Substitutions in a minibinder against archaeal Alba

The site on Alba, a DNA/RNA-binding protein from a Thermoprotei archaeon, poses a mixed chemical problem. A helix and neighbouring strands present aliphatic side chains among charged ones, so a binder must cover nonpolar surface without stranding polar groups away from water. All structures and binding outcomes here are computed, not measured, and may be mistaken.

Target sequence: MESGNTVYIGKKPIIKYILACITLFHEGLNKITIKARGRSIERAINVVESLRKYYMSDIKVHDVRLGSEIVRSINGEPRRVSTITIYLIRNST

Starting 76-residue binder: SEEEEEEEENELFGNVNFAEKGMTEEQAQKAFDEMMEQFRKAREADGESEEDIEFFDKALEKLKKGILEQVKELNQ

Modelled complex:
Amino acid sequence: MESGNTVYIGKKPIIKYILACITLFHEGLNKITIKARGRSIERAINVVESLRKYYMSDIKVHDVRLGSEIVRSINGEPRRVSTITIYLIRNST
Amino acid sequence: SEEEEEEEENELFGNVNFAEKGMTEEQAQKAFDEMMEQFRKAREADGESEEDIEFFDKALEKLKKGILEQVKELNQ
């Protein structure tokens, strides 16, 4: 089984990612990880805020990491893309 | 490289537990703002456009607001 129960935010409708998070927590996980890069960072933040405020009010943001990674464009040119990792927990104390 | 005494800037992102009891809104805001500012400066140094920098800062402000509300609730 893969560790790190991670939801990677892409360009699908936000509700799909929210439902994925809900499903993971309902399966009994106490911590999940949200990852996004580039312009999907805003979408990841919207997922987290909507999840906490409208779907599962017992979810807390534990930690946030900001960074970057090097990716290669289609023409082989390297470029730096921003990243975010948001750790969500349910059984906070 | 030559000067061995060079202080390496460590990324200090994510060293703060925003769900921890006892953290004040002021502490959380300061920690988040410092992370945002350091990140913004790194992106400026990489030549990222002002438009993209502003886009990300606005998104991060939304997350910060939610975290501050969370911290307030945990401490009240």

Each trial modifies the parent, the best design so far. Alba's residues are marked "target"; all others are the binder's.

Trial 1 combines F56H, L63S and E69R in helix 2. F56 rests against target G38, R39 and I41, L63 against target I45 and V64, and E69 pairs with target K53. The set is predicted to be strongly deleterious. No reliable pose emerges; polar replacements for two hydrophobic residues are a plausible cause, though the charge reversal may contribute.

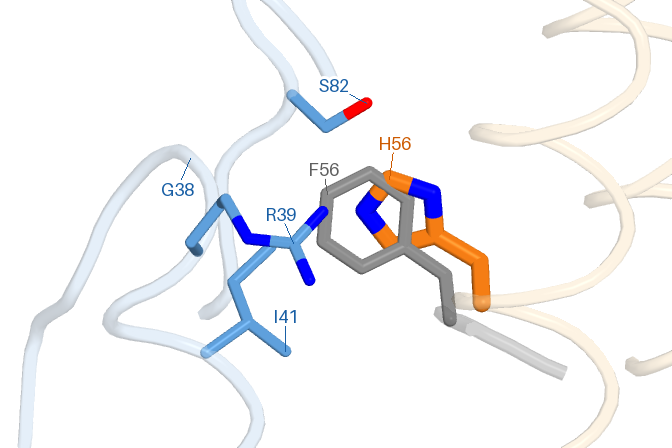
F56H overlaid on the parent's pose near target G38, R39, I41 and S82, with the old side chain gray, the new orange and target residues blue. In every panel, a dashed line is a polar contact in that particular model; the text counts only contacts that most of the models share.

Trial 2 makes the loop substitutions E5L, E8G and V16A. Neither glutamate has a steady contact, and V16 grazes target H62 and D63. The modelled interface improves, and this variant becomes the parent. L5 and G8 brush target I70, and E11 gains a backbone hydrogen bond with target S68, although F13, F56 and E69 lose contacts. Better strand pairing may explain the gain, but no substitution is isolated.

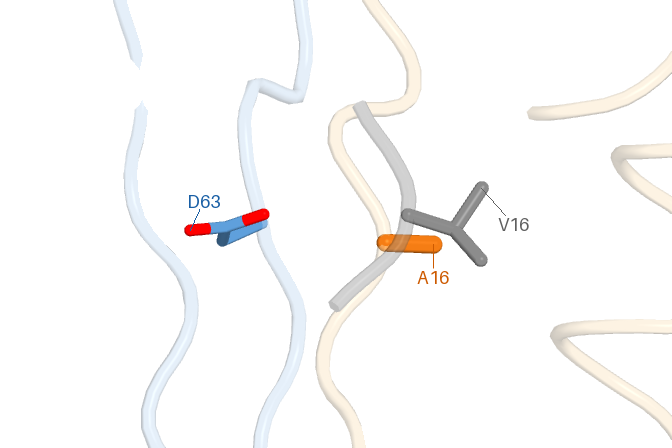
V16A beside target D63.

Trial 3 pairs F18I with L60N. F18 covers target V64 and bonds backbone to backbone with target H62, while L60 meets target L66. The variant is far inferior by the score and has no dependable pose. Shrinking one hydrophobic side chain and making another polar probably leaves the target strand poorly covered.

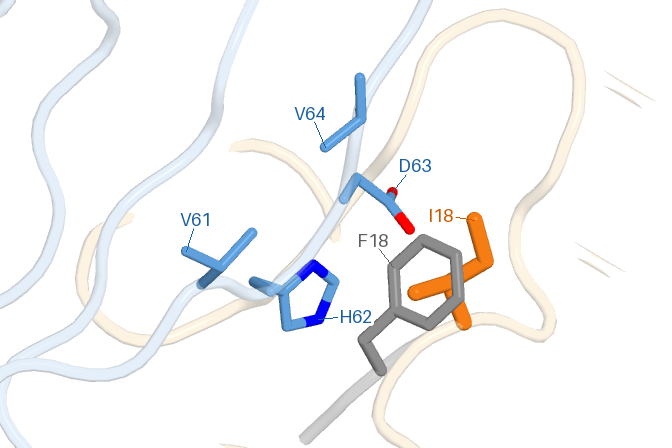
F18I overlaid on the parent's pose near target H62 and V64.

Trial 4 introduces E2R and D46F. E2 has no steady partner; D46, in helix 1, forms a salt bridge with target R80. The change is predicted to be neutral, and the parent stays. F46 lies against that arginine and E48 bonds to target S82, perhaps offsetting the lost charge pair.

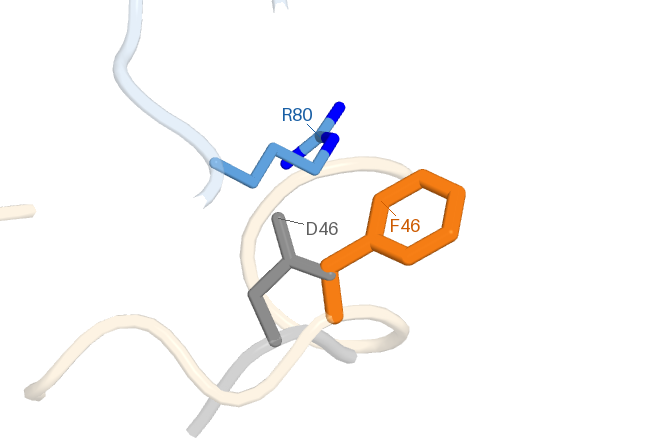
D46F beside target R80.

Trial 5 tests E3D, F39P and I67L. E3 is unengaged, F39 contacts target L66, G67 and S82, and I67 contacts target V61. The modelled interface deteriorates sharply. L67 preserves its contact, but P39 retains only target L66. Proline is the likeliest cause, since it removes an aromatic ring and a backbone hydrogen-bond donor from helix 1.

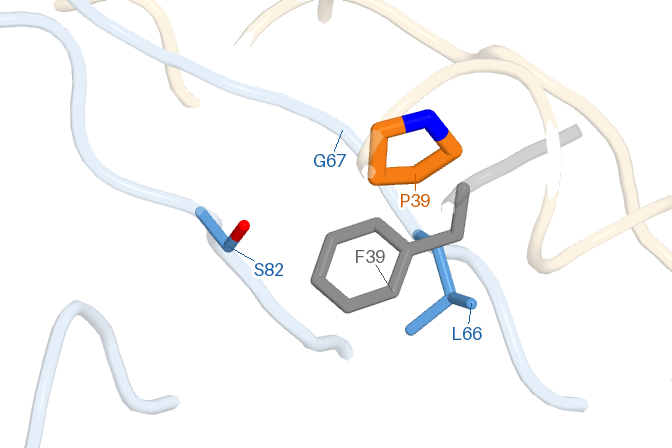
F39P near target L66, G67 and S82.

Trial 6 makes L5I, E9Q and E11K. L5 grazes target I70, E9 lightly meets target S68 to I70 and R80, and E11 pairs with the backbone of target S68. By the score, the variant is level with the parent, which stays. Q9 hydrogen-bonds to target R80 while K11 loses the backbone pairing, possibly an even exchange.

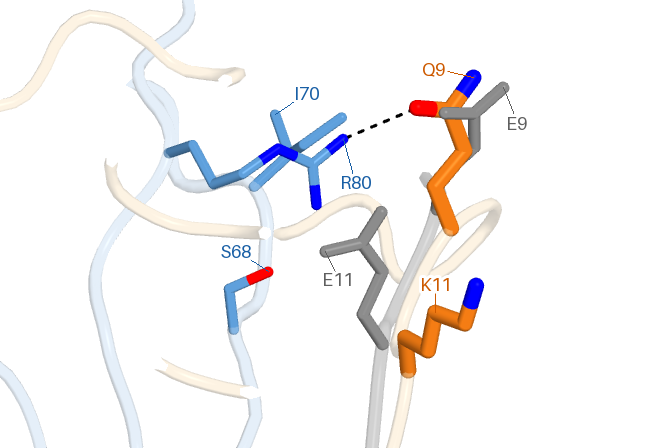
E9Q and E11K near target S68, I70 and R80.

Trial 7 combines N10G, A19D and L60I. N10 skims target S68 and E69, A19 skims target K60 to H62 and I89, and L60 sits against target L66. The prediction is strongly deleterious. D19 gains a hydrogen bond to target H62, I60 keeps its partner, and F39 loses target G67. These contacts hardly explain the drop; partial burial of aspartate or a beta-branched residue in helix 2 might.

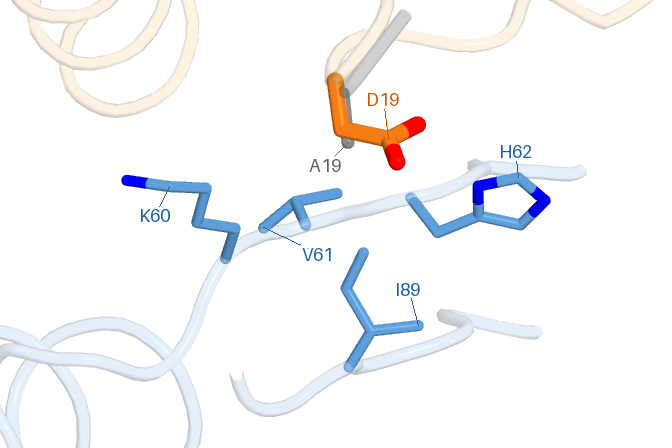
A19D near target K60, V61, H62 and I89.

Trial 8 introduces E3A, E7K and E11P. Of the old residues, only E11 has a steady contact, its backbone bond to target S68. The predicted effect is neutral, so the parent is retained. P11 loses that bond, which again appears dispensable.

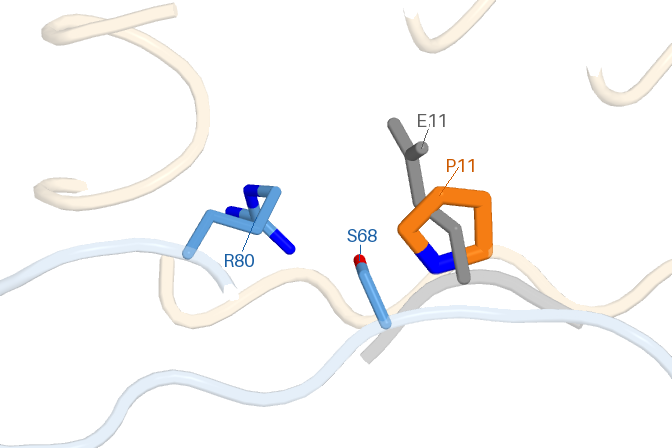
E11P near target S68 and R80.

Trial 9 tests L5F, E6V and L74F. L5 and E6 graze target I70 and R72 respectively, and L74 leans on target K60. The result is inferior by the score. V6 gains packing with target I70, but F74 scarcely reaches its partner, and N17, F39 and D46 lose contacts. These scattered losses may outweigh the gains.

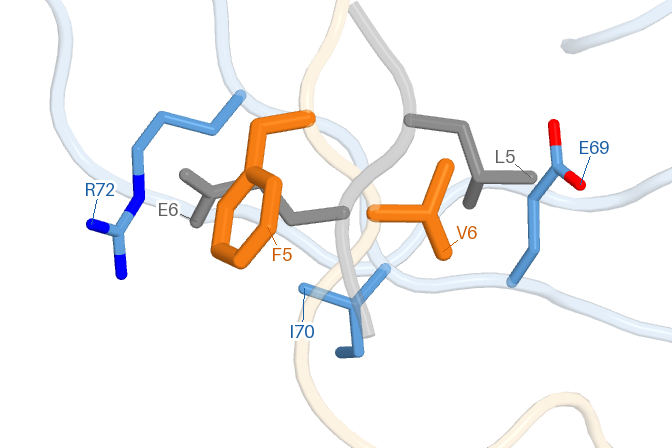
L5F and E6V near target E69, I70 and R72.

Trial 10 makes E2D and E3K, where neither glutamate holds the target. The modelled interface is essentially unchanged, and the parent stays. The replacements also find no steady partner, consistent with a loose, solvent-exposed terminus.

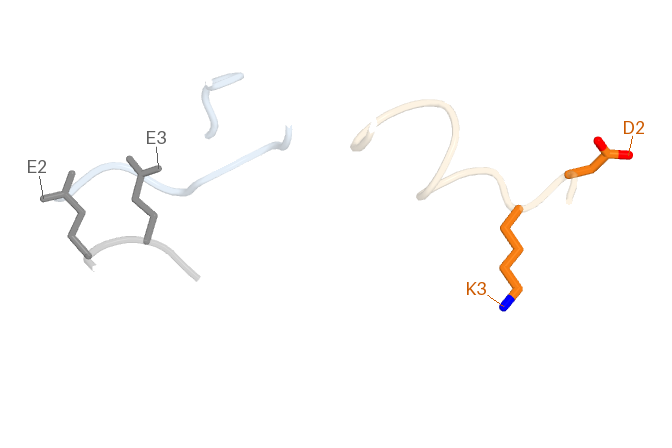
E2D and E3K, with the parent overlaid on the new pose and no target residue close enough to draw.

Trial 11 combines L12F, A19G and L74I. L12 brushes target L66 and G67, A19 lies lightly around target H62, and L74 contacts target K60. Together they are predicted to be deleterious. I74 keeps its contact and G14 gains a backbone bond, but N17 loses target H62 and F39 loses target G67. Glycine may loosen the loop carrying F18, though the cause is unresolved.

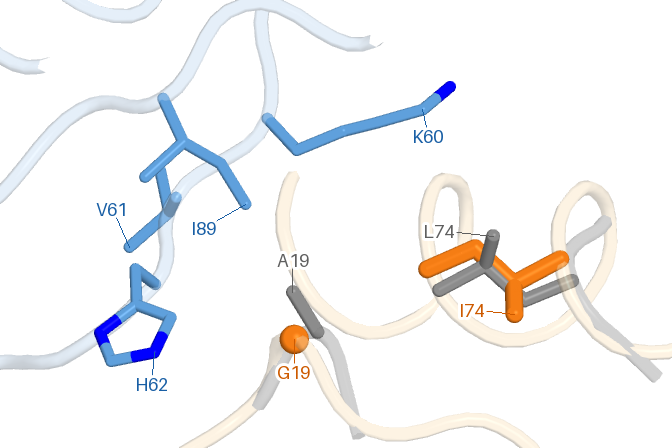
A19G and L74I near target K60, V61, H62 and I89.

Trial 12 introduces E3R, E4K and F32E, all at positions without steady target contacts. The modelled interface deteriorates. R3 approaches the like charge of target R80, which K4 also grazes, while E32 remains unengaged. Repulsion may contribute, although lysine is tolerated at position 3; losing F32 from helix 1 could also weaken the binder's own core.

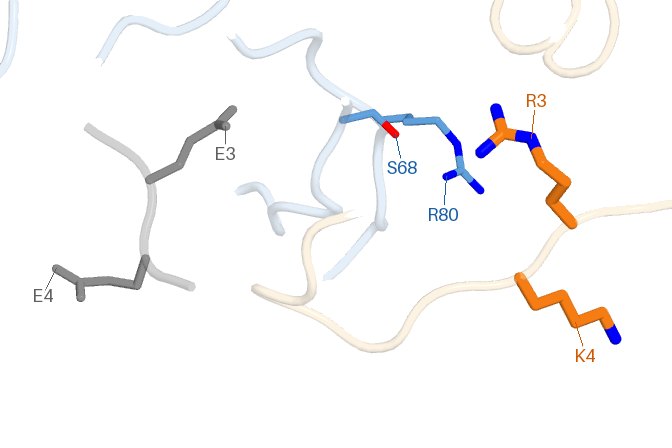
E3R and E4K near target S68 and R80, with the parent overlaid on the new pose.

Trial 13 pairs E7L with F56Y. E7 has no steady partner, and F56 lies against target G38 and I41. The pair is predicted to be beneficial and is carried forward in the new parent. Y56 retains target I41 and hydrogen-bonds to target S82, L7 brushes target I70, and E69 regains its salt bridge. Tyrosine plausibly helps by keeping the ring while offering serine a hydroxyl, though E7L may share the credit.

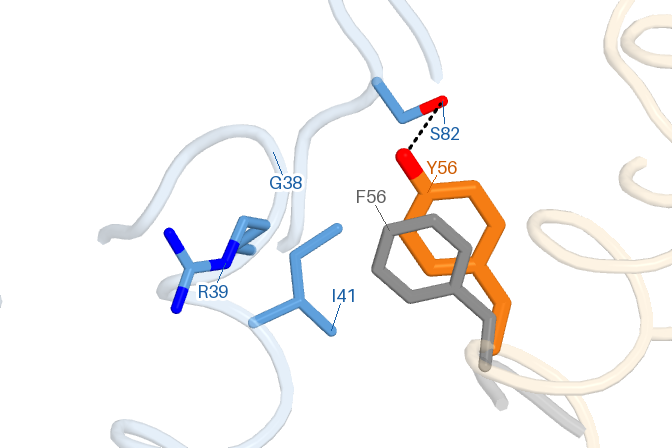
F56Y near target G38, R39, I41 and S82.

Trial 14 tests G14I, N17H and G66H. The G14 backbone bonds to target R65, N17 contacts target H62, and G66 skims target E49 and R52. By the score, this variant is inferior. H66 gains a hydrogen bond to target R52 and H17 to target D63, but E11 and F13 lose their backbone pairing as I14 and A16 acquire their own. The strand apparently shifts into a less favorable arrangement.

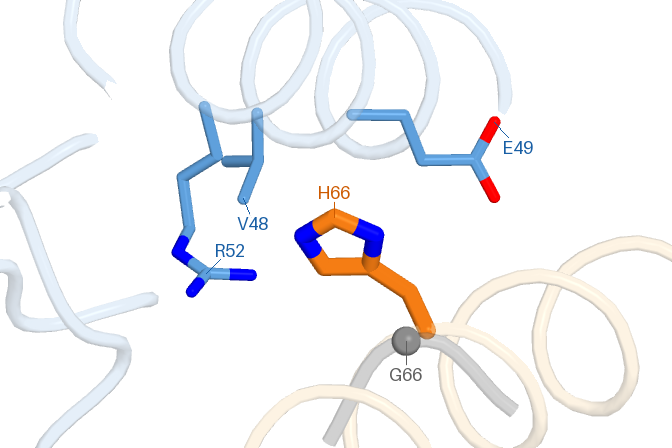
G66H near target V48, E49 and R52.

Trial 15 makes F55Q and L63F. F55 covers target R39 and E42, and L63 covers target I45 and V64. The combination is predicted to be neutral and is not kept. F63 additionally reaches target V48, V61 and I86, whereas Q55 only grazes target E42. Fuller packing at one position may offset the loss at the other.

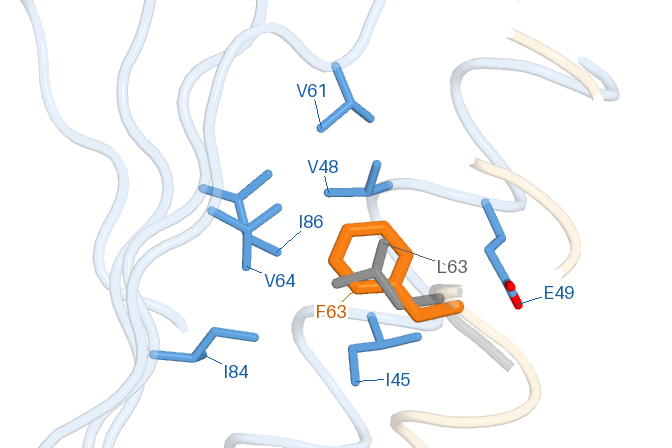
L63F among target I45, V48, V61, V64 and I86.

Trial 16 combines N10F and L63P. N10 rests on target E69, and L63 on target I45 and V64. The modelled interface deteriorates severely. F10 makes only glancing contacts, P63 loses target V64, and the salt bridge to target K53 disappears. Proline probably distorts helix 2 as well as reducing packing.

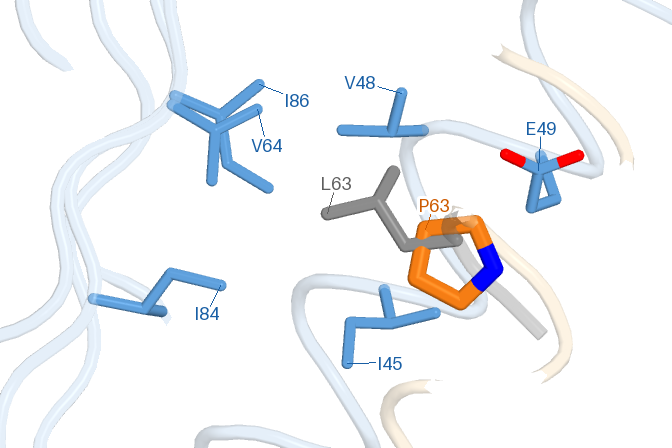
L63P among target I45, V48, V64 and I86.

The best design is that of trial 13, far superior to the start by the score, and it carries E5L, E7L, E8G, V16A and F56Y.

Final sequence: SEEELELGENELFGNANFAEKGMTEEQAQKAFDEMMEQFRKAREADGESEEDIEFYDKALEKLKKGILEQVKELNQ

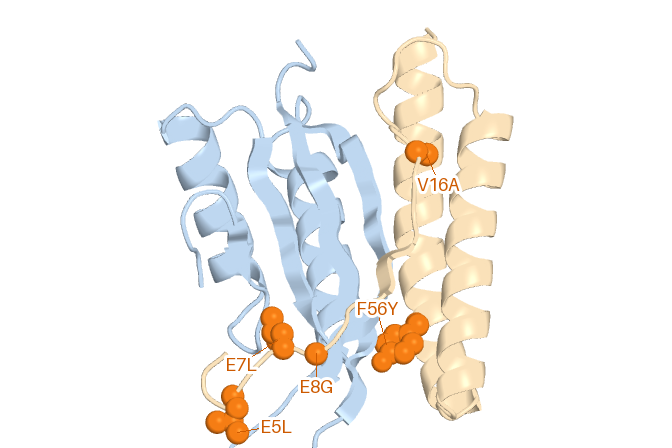
The final complex, with the target pale blue, the binder pale orange and side chains that differ from the start as orange spheres.

The predictions favor a hydrophobic center, with F18, M35, F39, L60, L63 and I67 covering target I45, V61, V64 and L66. Position 63 accepts leucine or, alongside F55Q, phenylalanine. Position 56 appears suited to an aromatic ring with a hydroxyl for target S82. Around this center, the backbones of G8, E11, F13 and F18 pair with the target, K62 and Q70 supply hydrogen bonds, and D46 and E69 meet target R80 and K53. Positions 2, 3, 11 and 46 tolerate varied chemistry.

Because substitutions come in groups, individual blame remains an inference. Still, the predictions favor keeping N10, G14, A19, F32, L60 and L74, and avoiding helical prolines, small polar residues in the hydrophobic center, and extra contacts that come at the cost of the existing strand arrangement.